The starting design was a 112-residue nanobody (VHH) directed at an FBA_2 domain-containing protein from Caenorhabditis tropicalis. All structures and binding effects described here came from prediction, not from laboratory tests. Residues are numbered sequentially along each chain, without an antibody numbering scheme.

Target sequence: MEKVTIYASTLDRHEIDYDFIKNFKVLVIEGVTELTIPIIQNLQNQIVHFQLYLNDFLQNPDFIVLIKNWVAKSKPIGSCFTFLCFEDESGLITILNRVRDQIEGAVAGDKCVNIPMSNSTVLKVSYEECTEIKSLIKMTVVPL

Starting design: EVQLVESGGGLVQAGGSLRLSCVASGITISKYLLAWYRQPPGNERDWVATIFGDRTRYADSVKGRFTVSRDNAKNTLYLQMNSLEPEDTATYYCWDDRFDIWGQGTLVTVSS

Backbone model:
Amino acid sequence: MEKVTIYASTLDRHEIDYDFIKNFKVLVIEGVTELTIPIIQNLQNQIVHFQLYLNDFLQNPDFIVLIKNWVAKSKPIGSCFTFLCFEDESGLITILNRVRDQIEGAVAGDKCVNIPMSNSTVLKVSYEECTEIKSLIKMTVVPL
Amino acid sequence: EVQLVESGGGLVQAGGSLRLSCVASGITISKYLLAWYRQPPGNERDWVATIFGDRTRYADSVKGRFTVSRDNAKNTLYLQMNSLEPEDTATYYCWDDRFDIWGQGTLVTVSS
Repeated sequence: MEKVTIYASTLDRHEIDYDFIKNFKVLVIEGVTELTIPIIQNLQNQIVHFQLYLNDFLQNPDFIVLIKNWVAKSKPIGSCFTFLCFEDESGLITILNRVRDQIEGAVAGDKCVNIPMSNSTVLKVSYEECTEIKSLIKMTVVPL
Repeated sequence: EVQLVESGGGLVQAGGSLRLSCVASGITISKYLLAWYRQPPGNERDWVATIFGDRTRYADSVKGRFTVSRDNAKNTLYLQMNSLEPEDTATYYCWDDRFDIWGQGTLVTVSS
């Protein structure tokens, strides 16, 4: 498996070499500065782990746009983005409720929202509490 | 080298107040998630409070009594502890999420 880890503070959207980073199956983005919304939406890697706190993005309408784009593109099974966030469970539920309310056909589950894609696949948007202080929001394409 | 050094612990009467300090070197604390933990005698470390940017969170047992803050000019994290109870007796540690660095701890003893 080909994987690369990069620091967000070294990325400038004007200087991003998307051709370089897209060659990796797994991209891990670390750092202490926010990524801009256009960068997140243009990442083409199968698996991306955002190891920085993206609370503002997760609460932004552009998170809904990202989800809609995945459905429209019929992203393949195994596609996975994970977003680190600093929220308690009520905040995580609020994020997921927004996904449920704004995505046609979305169905609530246990700590998740399932969005039908083409044919035999589902986009699962879920949360996971990792520690007392950090949580994940995960977008994963899985079989029905 | 990243280093966190706690200070300000001591003996205090129940109902009293104490402010702990954690001086950081090797990092700029305004850019990182920082937390306070405490370890009561004979027990595991428990999460107390976290600060990241403008966001703070507190364990239920300390909400309304403890306040986490920082002074970016001094590169220092603070824990203001009010209305102290004997159950708050512990060694208090600051912790940095990015590098998983702990301080040496500072002992707080609350007598009845």

The nanobody sat over target F86, a strand residue, and target Y53 and I133, both in loops. In CDR1, L33 touched all three and Y32 rested on target V32. In CDR2, T50, F52, R55 and R57 gathered around target F86, with R55 also forming salt bridges to target D56 and E87. Framework W47 lay against target E132 and I133. In CDR3, W95 touched target I133, D97 hydrogen-bonded to target Y53 and paired with target K134, and R98 paired with target E30. This design was the first incumbent, the best so far, on which variants were built and against which they were compared.

## Variant 1

Variant Y32I+F52A+R55W, scored against the target: a predicted loss in affinity. The complex could not be modelled with confidence, so the new contacts were unknown. Alanine removed the binder ring that had covered target Y53 and F86, tryptophan could not keep the salt bridges to target D56 and E87, and isoleucine replaced the ring on target V32. Any of these could have mattered.

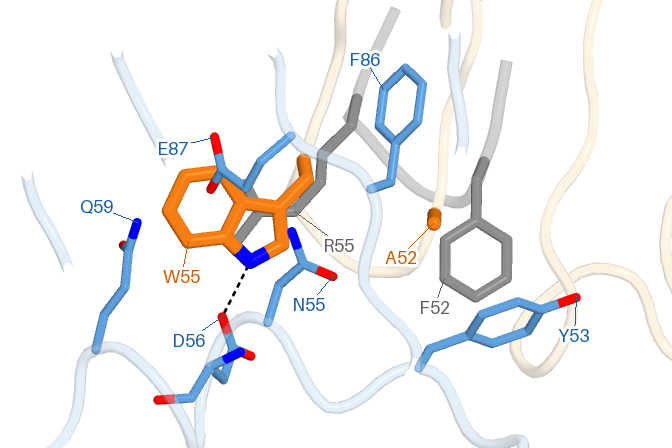
Binder edits R55W and F52A near target Y53, D56, F86 and E87, with old side chains in gray, new ones in orange and target residues in blue. Here and below, any dashes link polar atoms that lie close in one sampled model; the text follows the consensus of the predictions, so the two can differ.

## Variant 2

Logged Y32L+R57N. Predicted affinity for the target worsened, and no reliable pose emerged. Binder R57 had lain along target F86 and D88 and hydrogen-bonded to the backbone of target E132. Asparagine is much shorter and may not have spanned that distance, although the loss of the binder's Y32 ring could also have been responsible.

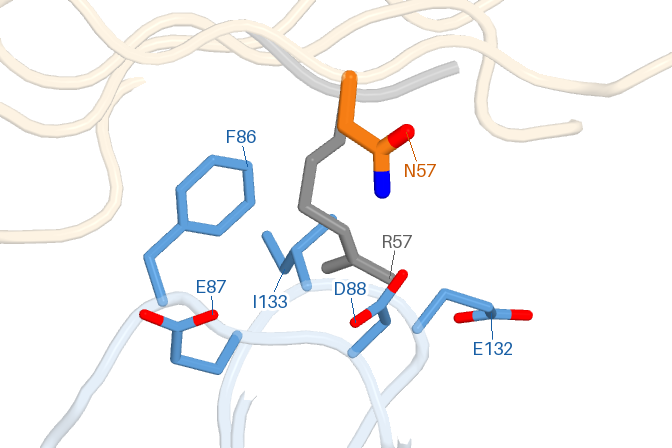
Binder edit R57N beside target F86, D88 and E132.

## Variant 3

Annotation for Y32W+F52L+R55D: predicted to be affinity-reducing. The binder's placement was again uncertain. Aspartate put a negative charge where binder R55 had paired with target D56 and E87, making repulsion a plausible cause. That effect could not be separated from the bulkier ring at binder position 32 or the smaller side chain at 52.

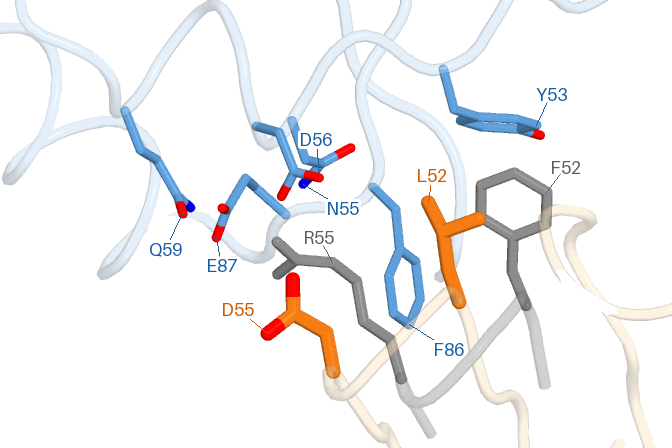
Binder edits R55D and F52L near target Y53, D56, F86 and E87.

## Variant 4

Variant Y32F+L33F+R98H came out with a loss in computed affinity, and without a trustworthy pose. Binder L33 had fitted among target Y53, F86 and I133, where a rigid ring may have been too large. The variant also removed the hydroxyl of binder Y32 and replaced R98 with a shorter, mostly neutral residue poorly suited to pairing with target E30.

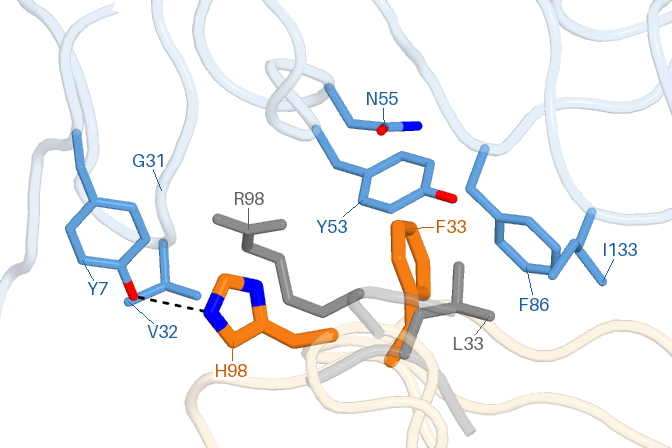
Binder edits L33F and R98H with target Y7, V32, Y53, F86 and I133.

## Variant 5

Logged F52I+R57I. Modelled affinity worsened. No dependable complex was obtained here either. Both CDR2 residues had touched target F86, and both became shorter, beta-branched side chains, which may have fitted its ring less well. Isoleucine also lacked the group with which binder R57 had hydrogen-bonded to target E132. The starting design remained the incumbent.

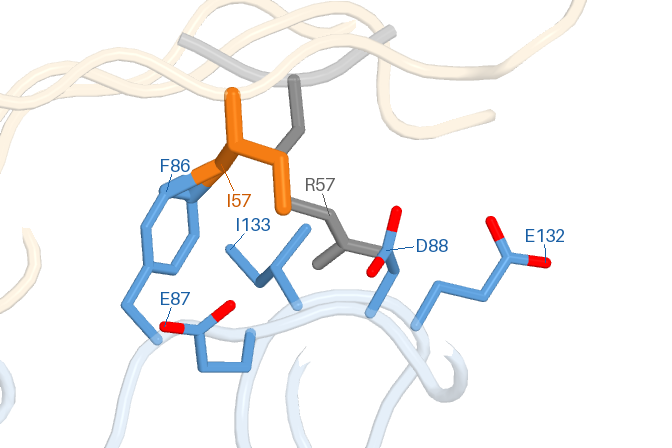
Binder edit R57I near target F86, D88, E132 and I133.

## Variant 6

Annotation for F52L+R98Y: affinity-enhancing in the prediction. Binder L52 kept the contacts that phenylalanine had made with target Y53 and F86, so an aromatic ring was not required there. In CDR3, Y98 gave up the arginine's contact with target Y7 and its salt bridge to target E30, and settled against the target loop at G31 and V32.

A ring lying on a loop can bury more nonpolar surface than an exposed ion pair, which may explain the gain, but neither edit was tested alone. Both were carried forward in the new incumbent.

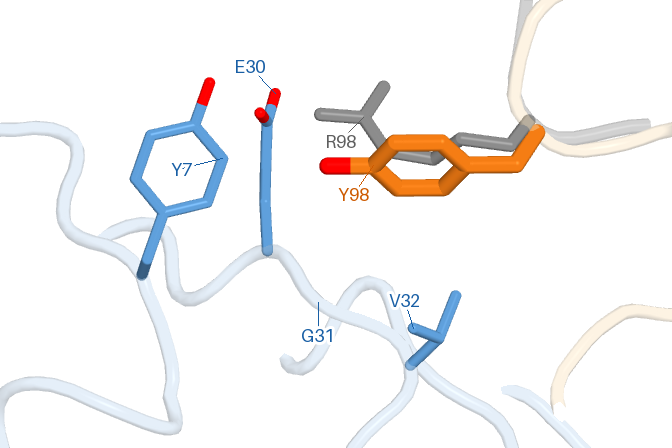
Binder edit R98Y beside target Y7, E30, G31 and V32.

## Variant 7

Variant R57I, scored against the target: a loss in expected affinity. Isoleucine stayed on target F86 and touched target E87 and I133, but lost the contact with target D88 and the hydrogen bond to the E132 backbone. In this background, with threonine at binder position 50, the new contacts apparently did not make up for the polar ones. The edit was not kept.

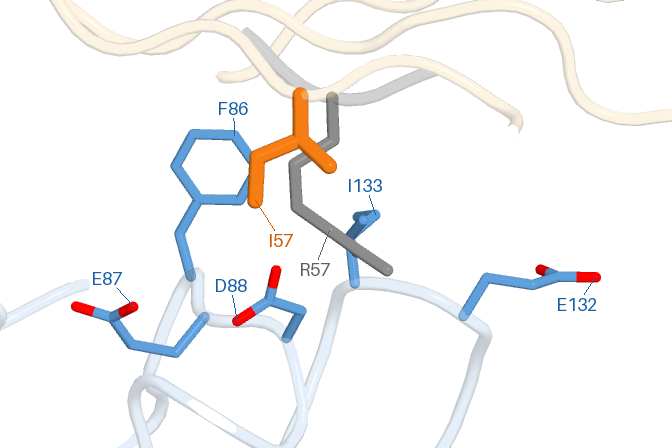
Binder edit R57I among target F86, E87, D88, E132 and I133.

## Variant 8

Logged K31M+T50G+R57I. Predicted affinity improved greatly. In CDR1, M31 lay against target V32, which lysine had only grazed. In CDR2, T50 had touched target F86 and I133, whereas glycine just brushed F86. Binder I57 contacted target F86 and E87, again without the backbone hydrogen bond. Elsewhere, binder R55 lost its salt bridge to target D56, and W95 left target I133.

Since R57I alone had been unfavorable, the gain presumably depended on one or both of its companions. Methionine is a good nonpolar partner for valine, and removing the threonine side chain may have let CDR2 settle more comfortably around target F86. All three edits passed into the new incumbent.

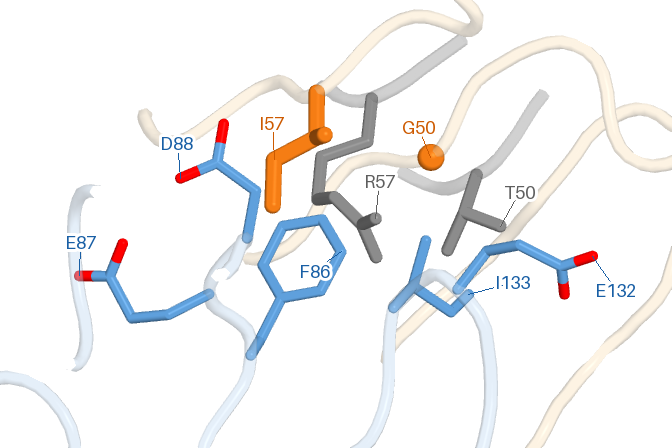
Binder edits R57I and T50G near target F86, E87 and I133.

## Variant 9

Annotation for M31K+I57R+Y98H: approximately affinity-neutral, as modelled. Binder K31 held the contact with target V32, and R57 recovered target D88 and the hydrogen bond to E132. The binder's R55 bridge to target D56 and W95 contact with target I133 also returned. Binder H98, however, made no lasting contact where tyrosine had touched target V32.

Gains and losses may have cancelled. Of the three preceding edits only G50 remained, which pointed to the glycine as important without isolating it. The incumbent was retained.

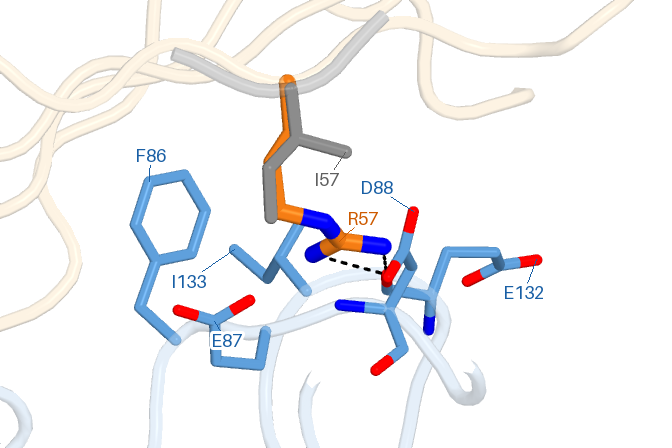
Binder edit I57R alongside target F86, E87, D88 and E132.

## Variant 10

Variant G50T+I57R+Y98F showed a large loss in predicted affinity. Binder T50 pressed on target F86 again, R57 regained its hydrogen bond to target E132, and R55 regained its bridge to target D56. Binder F98 slipped off target V32 and only skimmed G31.

The restored contacts did not explain the result. Variant 9 had also carried R57 and lost the tyrosine without a net penalty, so suspicion fell on the threonine, although the two variants differed at binder positions 31 and 98 as well.

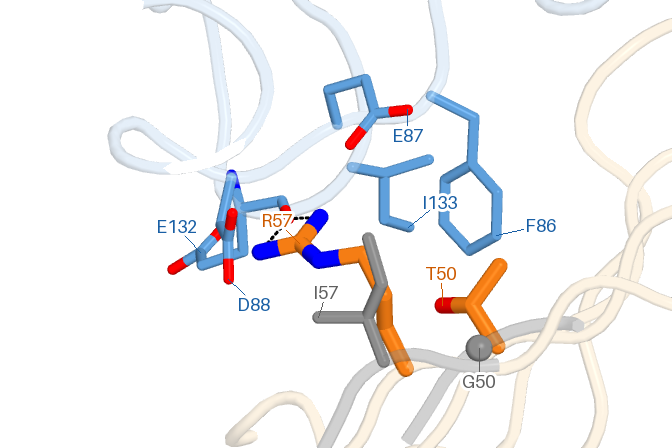
Binder edits I57R and G50T with target F86, E87, D88 and E132.

## Variant 11

Logged L33Y. Computed affinity worsened sharply, and the binder could no longer be placed reliably. This single edit changed the CDR1 residue that had bridged target Y53, F86 and I133. Tyrosine was probably too bulky for that site and may have buried a hydroxyl without a partner. A size limit would also fit variant 4, which had included phenylalanine here.

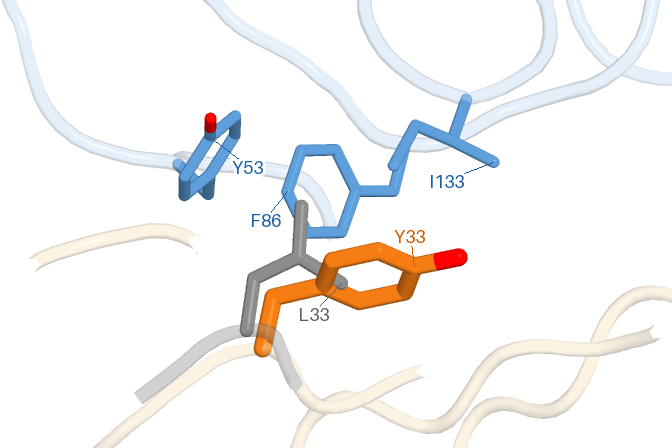
Binder edit L33Y among target Y53, F86 and I133.

## Variant 12

Annotation for G53K: predicted to be affinity-enhancing. The CDR2 glycine had made no consistent contact with the target. Lysine reached out to form salt bridges with target E34, in a loop, and D56, in a helix, while binder R55 gained a bridge to target D88. The long, positive side chain appeared to make use of an acidic patch without giving up an existing contact at that position. The variant became the incumbent.

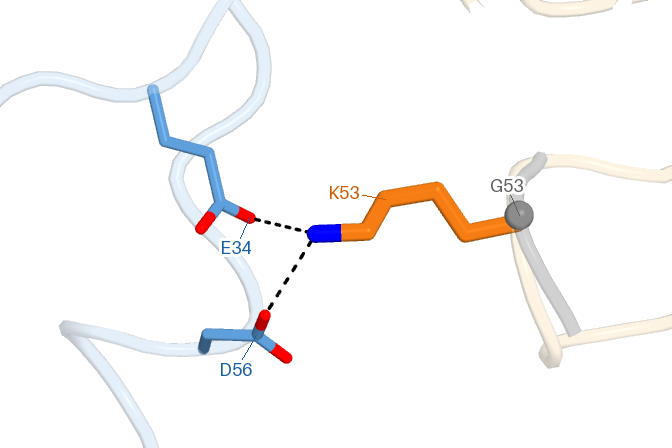
Binder edit G53K next to target E34 and D56.

## Variant 13

Variant M31F+Y32F+Y98R, scored against the target: a modelled loss in affinity. Both CDR1 phenylalanines still touched target V32, and binder W95 regained target I133. Binder R98 came only into glancing contact with target Y7, E30 and G31, and did not rebuild its original salt bridge. Losing the tyrosine's hold on target G31 and V32 was a likely contributor, though the CDR1 edits may have shared the cost.

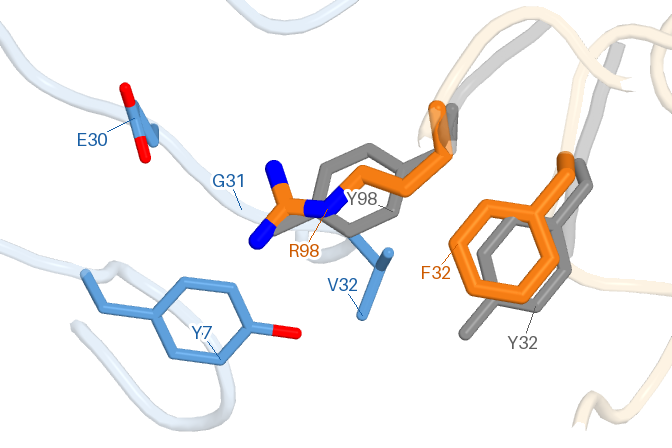
Binder edits Y98R and Y32F near target Y7, E30, G31 and V32.

## Variant 14

Logged L52I. Expected affinity worsened by a wide margin. Both isomers touched target Y53 and F86, so the contacts offered no explanation. Isoleucine branches nearer the backbone than leucine or phenylalanine, and may have strained CDR2 or met the two rings at a poorer angle. The same problem could have affected variant 5.

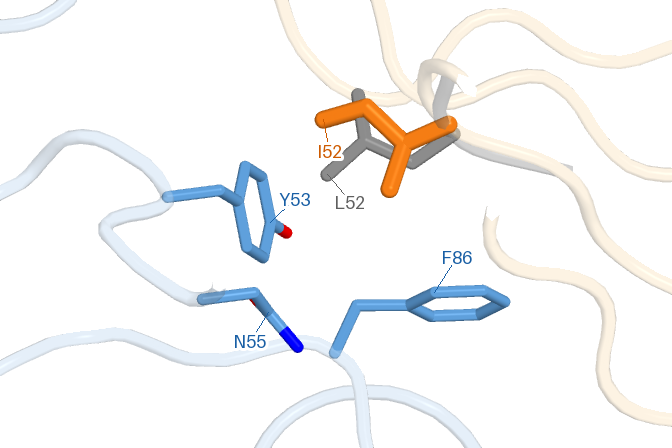
Binder edit L52I beside target Y53, N55 and F86.

## Variant 15

Annotation for I57V+Y98M: strongly affinity-reducing, by prediction. Valine, one carbon smaller than isoleucine, kept target F86 and D88 but lost E87. Methionine left target G31 and V32 and made only faint contact with target Y7. Binder W95 returned to target I133, but the thinner coverage at both edited sites probably outweighed this. The loss could not be divided between the edits.

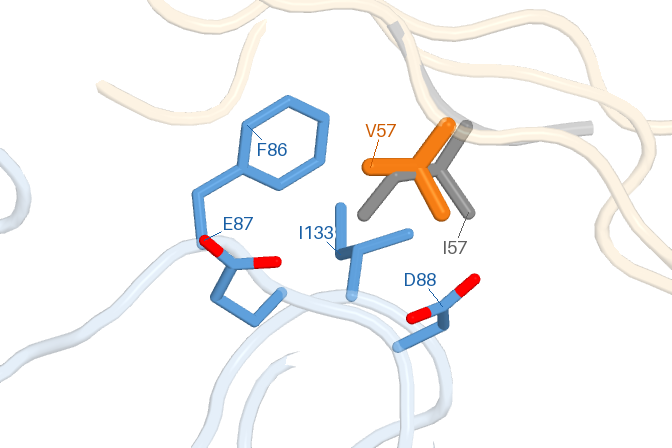
Binder edit I57V near target F86, E87 and D88.

## Variant 16

Variant G50F+I57L brought a large loss in computed affinity. Binder F50 contacted target F86 and I133, and L57 traded target E87 for I133. The surrounding interface shifted: binder W47 left target I133, and D97 no longer lay against target Y53. Binder R55 exchanged its bridge to target D88 for a contact with target N55 and a hydrogen bond to Q59.

A ring in the space left by glycine may have wedged the surfaces apart, consistent with variant 10, though the leucine could also have contributed. The incumbent stood.

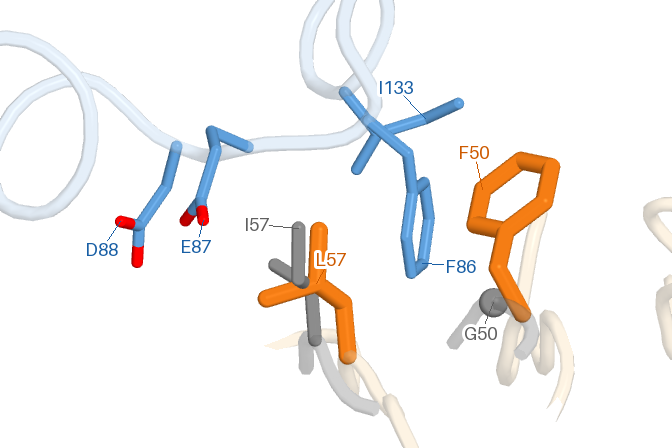
Binder edits I57L and G50F with target F86, E87, D88 and I133.

## Final design

The best design overall was variant 12, carrying K31M+T50G+F52L+G53K+R57I+R98Y relative to the start. Its interface was modelled with confidence, and its predicted affinity was far better than that of the starting design.

Final sequence: EVQLVESGGGLVQAGGSLRLSCVASGITISMYLLAWYRQPPGNERDWVAGILKDRTIYADSVKGRFTVSRDNAKNTLYLQMNSLEPEDTATYYCWDDYFDIWGQGTLVTVSS

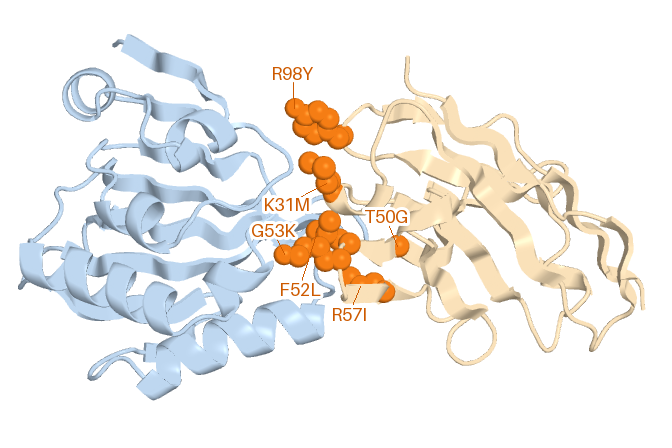
The whole final complex, with the target in pale blue, the binder in pale orange and side chains that differ from the start as orange spheres.

## What the target wants

The predictions favored a closely fitted nonpolar center over target Y53, F86 and I133, made by leucines at binder positions 33 and 52 and flanked by W47. Aromatics at 33 and isoleucine at 52 were disfavored. The best designs had glycine at 50, and variants that put threonine or phenylalanine in its place fared much worse, although always alongside other edits. Binder position 57 accepted isoleucine or arginine when glycine was at 50; variants with valine, leucine or asparagine there lost predicted affinity.

Around that center, the predictions favored positive side chains facing the target's acids: binder K53 for target E34 and D56, and binder R55 for target E87 and D88. Binder D97, never varied, served target Y53 and K134. The target loop at G31 and V32 was best covered by binder Y98, with M31 and Y32 also on V32, though lysine at 31 appeared tolerable. The changes to avoid were added bulk near target F86, removal or reversal of the positive charge at binder position 55, and replacements for Y98 that pulled away from the loop.